# Design review of a nanobody against a DUF952 protein

The target was a DUF952 domain-containing protein from a Parvularculaceae bacterium, possibly one domain of a longer chain.

Target sequence: MTAIYKILSLADWRGALESGLVPPADIDRRDGFIHLSAEDQVLETARLHFAGREDLVAAEFCAEDFGDHLKWEASRGGALFPHLFAELRADKATLARRLVAADGGFEFGGDVE

Starting nanobody (VHH): QVQLQESGGGLVQAGSSLRLACAATGSSFSDYTMGWYRQAPGKQRGMVAIITPSGTTHYADSVKGRFTISRDNAKNTVYLQMNSLKPEDTATYYCHALNLERSTSASEPYSYWGQGTQVTVSS

Computed backbone of the complex, before any changes:
Amino acid sequence: MTAIYKILSLADWRGALESGLVPPADIDRRDGFIHLSAEDQVLETARLHFAGREDLVAAEFCAEDFGDHLKWEASRGGALFPHLFAELRADKATLARRLVAADGGFEFGGDVE
Amino acid sequence: QVQLQESGGGLVQAGSSLRLACAATGSSFSDYTMGWYRQAPGKQRGMVAIITPSGTTHYADSVKGRFTISRDNAKNTVYLQMNSLKPEDTATYYCHALNLERSTSASEPYSYWGQGTQVTVSS
Repeated sequence: MTAIYKILSLADWRGALESGLVPPADIDRRDGFIHLSAEDQVLETARLHFAGREDLVAAEFCAEDFGDHLKWEASRGGALFPHLFAELRADKATLARRLVAADGGFEFGGDVE
Repeated sequence: QVQLQESGGGLVQAGSSLRLACAATGSSFSDYTMGWYRQAPGKQRGMVAIITPSGTTHYADSVKGRFTISRDNAKNTVYLQMNSLKPEDTATYYCHALNLERSTSASEPYSYWGQGTQVTVSS
């Protein structure tokens, strides 16, 4: 299982659990696919694009569950990032964890129920 | 709500060409990421080609150089030009639409599928 992550607000995550669908972020809407992060990318993504936020969750998914809808494509710094060409269903998440501020960036916090 | 209708499938000999079309209903077609997927009996559905709203394309390795996806936003239609067809291209081909631009007021899904069109390539 290859872990990949969606960073979103706790409010959006709880709404997604109720509706069944993770809402696309602004960049997802602009690009026409859902941006995700690998495990070794998620904290830097949070630091670069979500600085100062106290309401963040990283929802974890299994890359293998998405089949050919998931493509690994070059992005920031030439590294490959997972891009999903389908809707992201909340019931595919394996867990969700808070992202908490630490040392000018983020670290993983406790599980979100 | 988006409805998708594929056309252009058929039975052809290896080496032939076919052009699939997928007509979409609904407004804002230019915002959709459109794709073609295929499924042979006993196989999982696999990506063939994708085209984003900006016109960026993605292809499965097995079809690169032979297949071309294109879109005509004025006609709400996406096409798949399939050249140099091989028996292993035999499958049901499905049109897929992903609309991430829809407003927050809708309860509609982001993803829509067509009913499929059969392509059979005989040797």

The site was mostly loop. It included target L21 to P24, G32 to I34, D68, H69 and F85 to R89, along with helical D28 and R29 and strand residues K71 and E73. Numbering is sequential along each chain, not by an antibody scheme.

All structures and effects here are model predictions, plausible but never verified by measurement. Each candidate was made from, and compared with, the best design so far, called the template.

## 1. T33V

T33V appeared to impair predicted binding severely. In CDR1, T33 had hydrogen-bonded to the backbone of target G32, and the variant had no reliable pose. Valine keeps threonine's shape but lacks its hydroxyl, so that bond probably mattered.

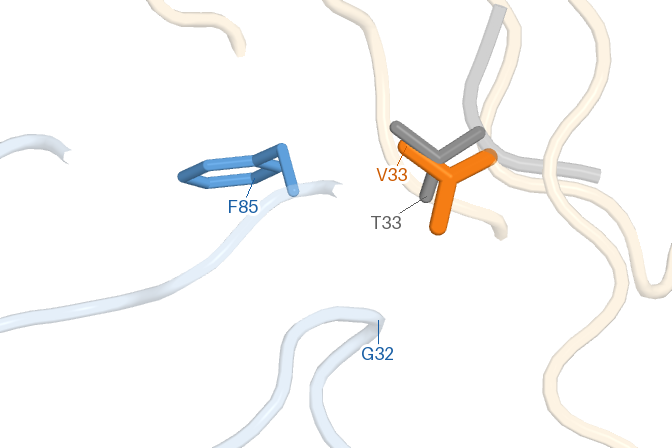
T33V near target G32 and F85, with the old side chain gray, the new one orange and target residues blue. Dashes in these pictures mark polar contacts in a single prediction; some don't hold up in repeat predictions, and the text doesn't count them.

## 2. L98G and L100E

L98G with L100E gave a large predicted affinity loss. In CDR3, L98 had packed on target F85 and A86, and L100 among target P24, D28, R29 and G32 to I34. No dependable complex emerged. Removing one leucine side chain and charging the other probably disrupted hydrophobic packing.

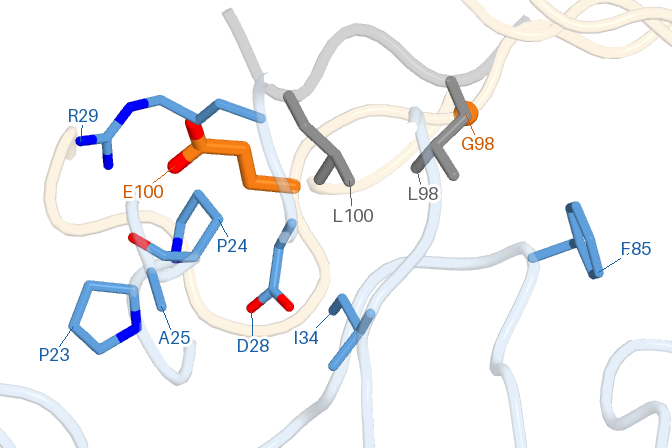
L98G and L100E overlaid on the template's pose, near target P24, D28, R29, I34 and F85.

## 3. T33D and E101Y

In the T33D, E101Y variant, predicted recognition was far poorer than the template's. Aspartate could not readily replace T33 as a hydrogen-bond donor to target G32, and tyrosine added bulk where CDR3's E101 had touched target R29. The pose was uncertain, and either mutation could have been responsible.

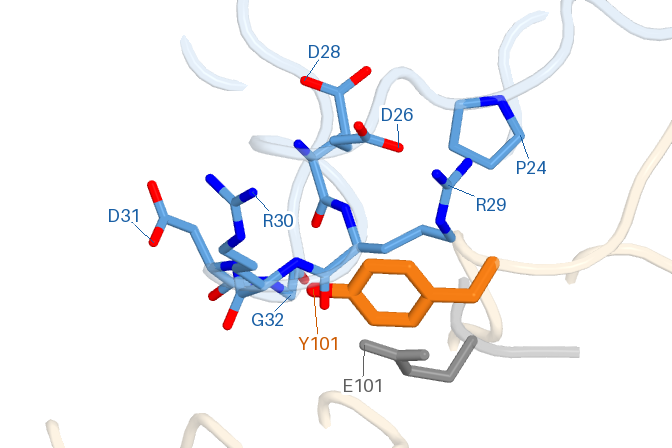
E101Y overlaid on the template's pose, near target D28, R29 and R30.

## 4. R102V

R102V was probably a better binder by prediction, and became the template. In CDR3, R102 had only grazed target L21, and valine made no consistent contact. Elsewhere, binder T104 gained packing on target P23, while Y110 reached target I34 and hydrogen-bonded to the V22 backbone. Shedding a long, charged side chain may have let the loop settle closer.

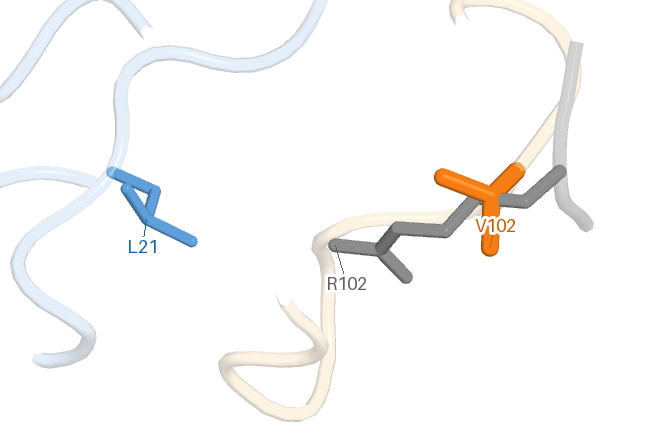
R102V beside target L21.

## 5. L98K

L98K appeared to impair binding greatly in the model, which could no longer place the nanobody with confidence. Lysine put a charge where leucine had covered target F85 and A86, a nonpolar patch that presumably could not compensate for burying it.

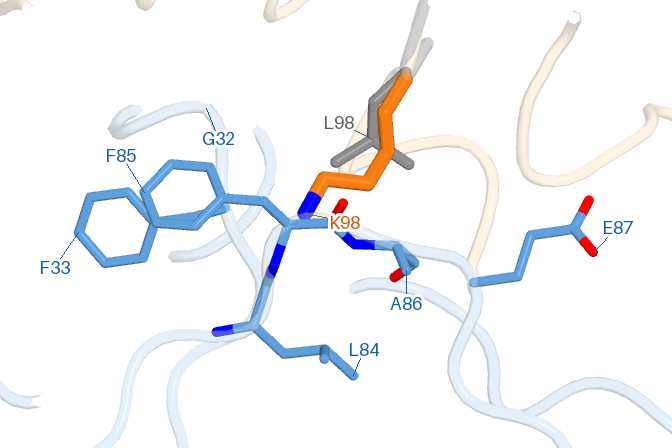
L98K overlaid on the template's pose, near target F85 and A86.

## 6. E108S and P109V

E108S with P109V left predicted affinity about level, and the template stayed. In CDR3, serine brushed target L21 as glutamate had, while valine lost proline's faint contact with target L21 and E87. Binder T33's packing on target F85 and S111's backbone bond to target E87 also disappeared, at no evident net cost.

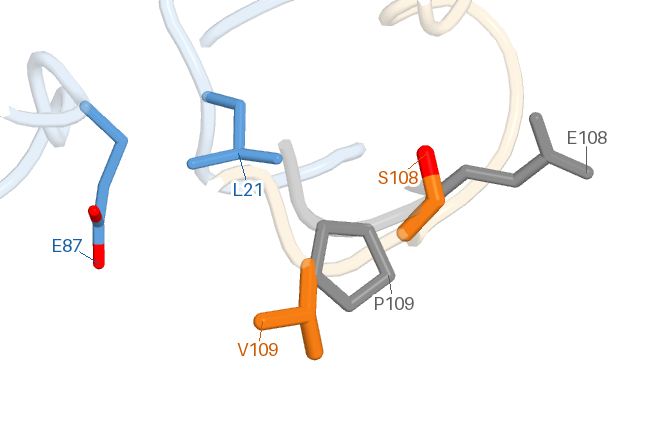
E108S and P109V near target L21 and E87.

## 7. I50S and L100A

With I50S and L100A, modelled recognition fell far below the template's, and no credible pose remained. I50 in CDR2 had rested on target F85, and L100 had filled the space between target P24 and F33. Both replacements were smaller and probably left gaps.

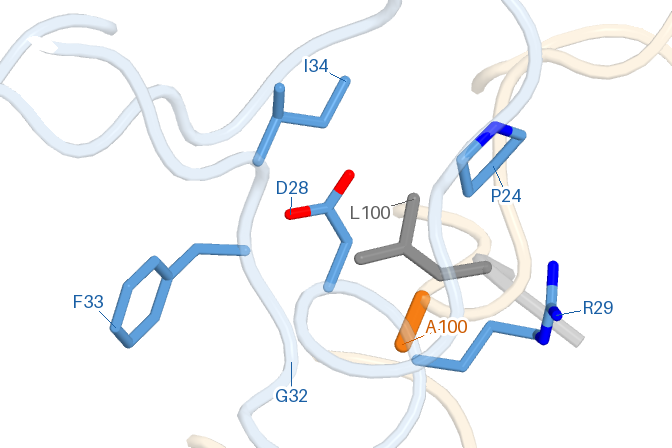
L100A overlaid on the template's pose, near target P24, R29 and F33.

## 8. L98M and P109G

The L98M, P109G variant was probably a worse binder, by prediction. Methionine retained the packing on target F85 and A86, and glycine stayed marginally in touch with target L21 and E87, but binder T33 lost contact with target F85. Both new residues are more flexible, which may have loosened the fit.

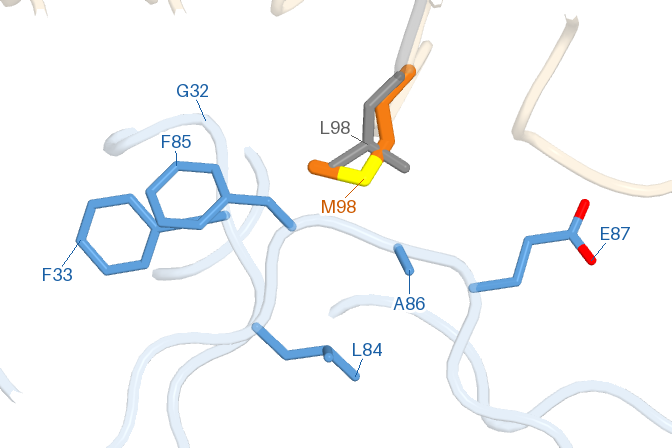
L98M near target F85 and A86.

## 9. Y110V and S111H

Y110V with S111H appeared to impair predicted binding severely. In CDR3, Y110 had packed on target L21, P24, I34 and E87 and hydrogen-bonded to target V22, E87 and L88. Valine kept only the E87 packing, presumably lacking the reach. Histidine lost S111's backbone bond to target E87 and merely skimmed the surface.

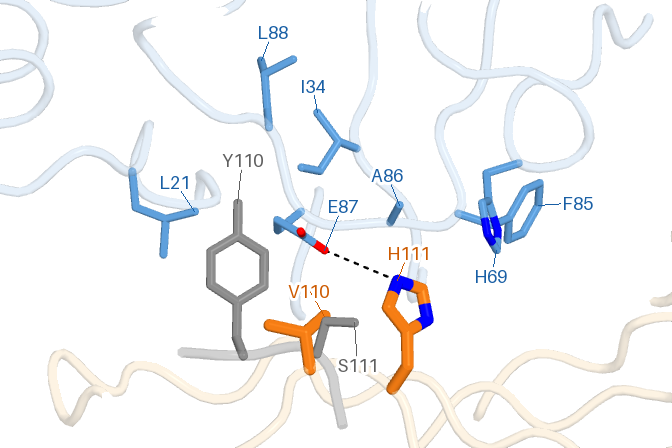
Y110V and S111H near target L21, I34, H69 and E87.

## 10. I50F and S107N

I50F with S107N brought a large predicted affinity loss. Phenylalanine still packed on target F85, but asparagine gave up the hydrogen bond from CDR3's S107 to the target S19 backbone. Binder L100 gained a backbone bond to target R29. These modest shifts did not explain so large a drop.

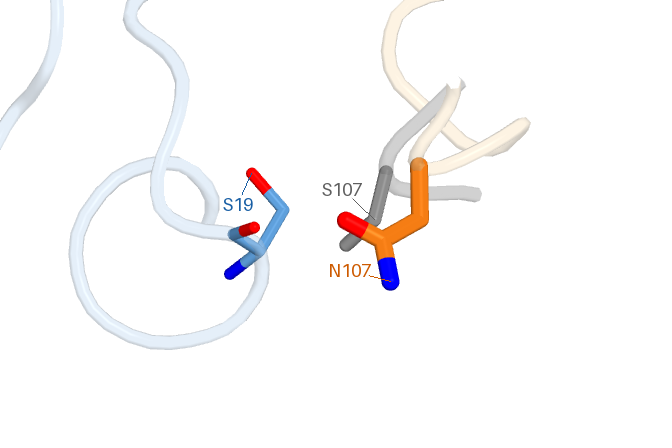
S107N beside target S19.

## 11. H58K and L100E

In the H58K, L100E variant, computed recognition was much poorer than the template's, with no trustworthy pose. H58 in CDR2 had hydrogen-bonded to target E73 and packed on target F85. Lysine might suit the acid but lacks a ring, while glutamate put a charge into L100's partly hydrophobic pocket, near target D28.

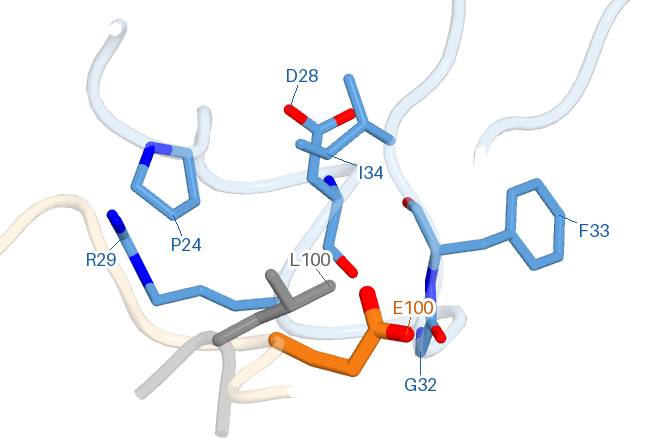
L100E overlaid on the template's pose, near target P24, D28 and F33.

## 12. H96Y and L98N

H96Y with L98N was predicted to be a much worse binder, and its placement was unresolved. Tyrosine enlarged CDR3's H96, which had lightly touched target H69 and F85. Asparagine, though close to leucine in size, offered a polar amide to the nonpolar target F85 and A86. Either could have hurt.

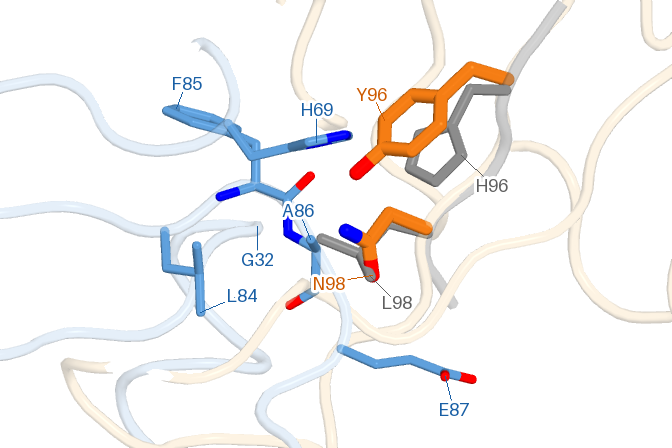
H96Y and L98N overlaid on the template's pose, near target H69, F85 and A86.

## 13. I50T and H96F

I50T with H96F appeared to weaken modelled binding sharply. Threonine still met target F85, but phenylalanine lost histidine's light contacts. Binder T33 let go of target G32 and F85, and framework M47 lost its backbone bond to target D68, suggesting a wider shift in how the nanobody sat.

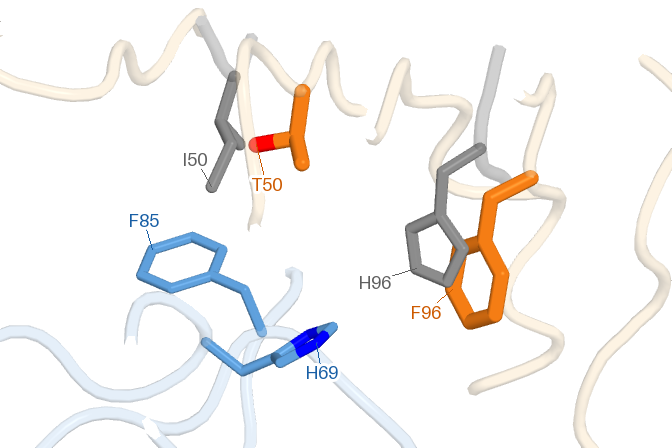
I50T and H96F near target H69 and F85.

## 14. T33S and S111Y

T33S with S111Y produced a large predicted affinity loss and no convincing pose. Serine kept the hydroxyl T33 had offered target G32, but lacked the methyl that may have packed on target F85. Tyrosine possibly crowded the spot where S111 had lain against target E87.

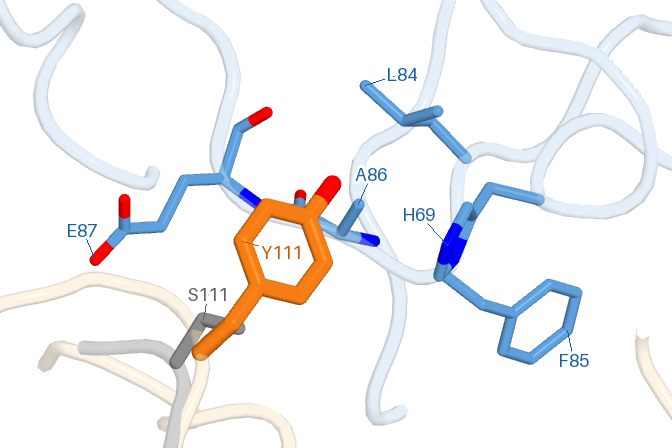
S111Y overlaid on the template's pose, near target H69 and E87.

## 15. L98D and S107N

With L98D and S107N, predicted recognition was far below the template's, and docking was unreliable. Aspartate placed a charge against target F85 and A86, echoing the isolated L98K mutation. Asparagine again replaced the serine bonded to target S19, so the causes could not be separated.

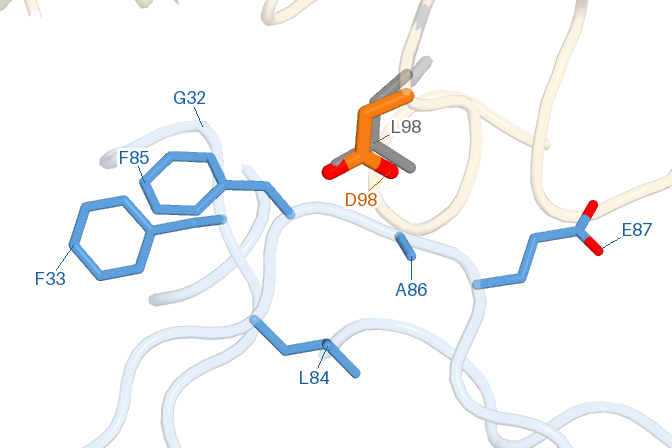
L98D overlaid on the template's pose, near target F85 and A86.

## 16. E101V and S107G

The E101V, S107G variant was probably a better binder according to the model, and became the template. Valine packed on target R29 as glutamate had, so that contact apparently needed no acid. Glycine lost the bond to target S19 and only brushed target S19 and L21. The contacts did not account for the gain.

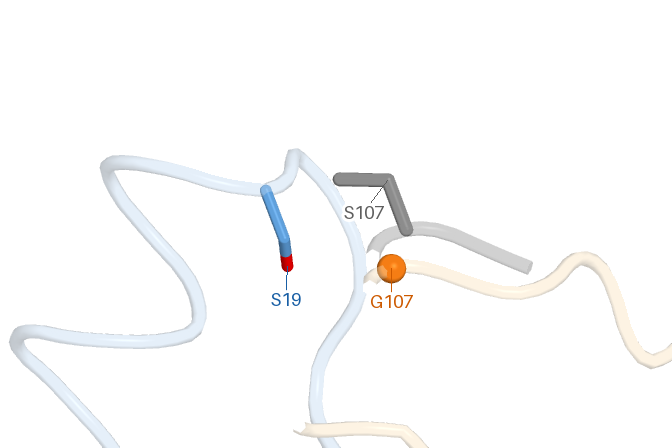
S107G beside target S19.

## 17. P109S and S111A

P109S with S111A appeared to improve predicted binding, and both were carried forward. Serine hydrogen-bonded to target E87, which proline had hardly touched. Alanine still packed on target E87, though without S111's backbone bond. Binder H96 gained packing on target H69, and T104 packed on target L21 and made a backbone bond to target S19. The pair may have seated CDR3 more closely.

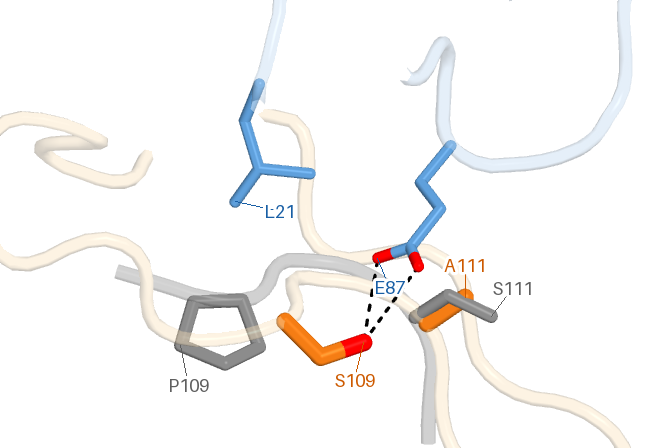
P109S and S111A near target L21 and E87.

## 18. S28T and G107S

S28T with G107S gave a predicted affinity gain and became the template. CDR1 position 28 had no stable target contact before or after, and the restored S107 only grazed target L21. Binder E108 gained a backbone bond to target R89, while T104 lost its bond to target S19. Any benefit was probably indirect, through loop shape.

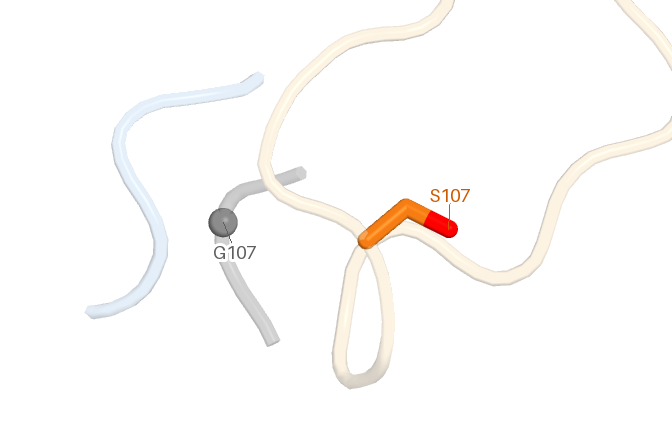
G107S, with the previous binder overlaid on the new pose and no target residue close enough to draw.

## 19. T52F and Y110W

In the T52F, Y110W variant, modelled recognition was far poorer than the template's, with no well-defined pose. Phenylalanine added bulk where CDR2's T52 had lain against target G32. Tryptophan enlarged Y110 and removed its hydroxyl, a likely partner for the target backbone. Either may have overfilled its site.

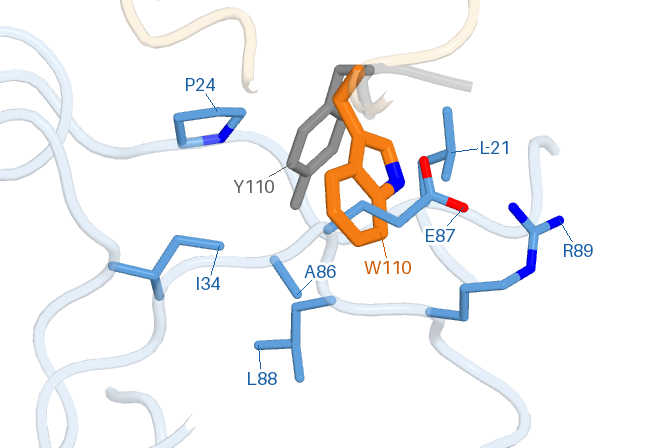
Y110W overlaid on the template's pose, near target L21, P24, I34 and L88.

## The final design and what the predictions favored

Candidate 18 was the best overall, with a confidently modelled interface and far better predicted binding than the start. It carried S28T, E101V, R102V, P109S and S111A. In its final model, binder V102 packed on target P24, and A111 made a backbone bond to target E87.

Final sequence: QVQLQESGGGLVQAGSSLRLACAATGSTFSDYTMGWYRQAPGKQRGMVAIITPSGTTHYADSVKGRFTISRDNAKNTVYLQMNSLKPEDTATYYCHALNLVVSTSASESYAYWGQGTQVTVSS

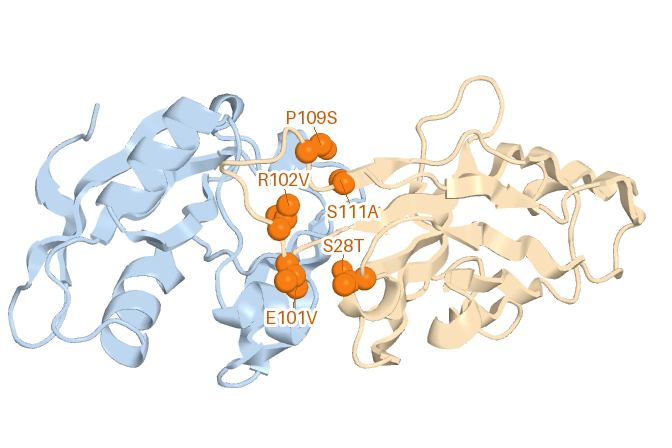
The final complex, with the target pale blue, the binder pale orange and side chains that differ from the start as orange spheres.

The predictions favored preserving a largely hydrophobic core: binder L98 and I50 on target F85, L100 between target P24 and F33, and Y110 packing on target L21, P24 and I34 while bonding to the target backbone. They also favored threonine at 33, bonded to target G32. Only positions 33 and 98 were mutated alone among these, so the evidence for the others rested on pairs. Binder H58 bonded to target E73, and framework Y37, M47 and W113 covered target D68 to K71, although the framework contacts were never tested.

The room for improvement lay mainly in CDR3 around that core. The predictions favored valine in place of the charged residues at 101 and 102, and small residues facing target E87, with a hydrogen-bond donor at 109. They disfavored charged or polar residues at 98, charge or truncation at 100 and loss of the hydroxyl at 33. Every candidate with a larger ring at 50, 52, 96, 101, 110 or 111 also fared badly in the model, though always alongside a second mutation.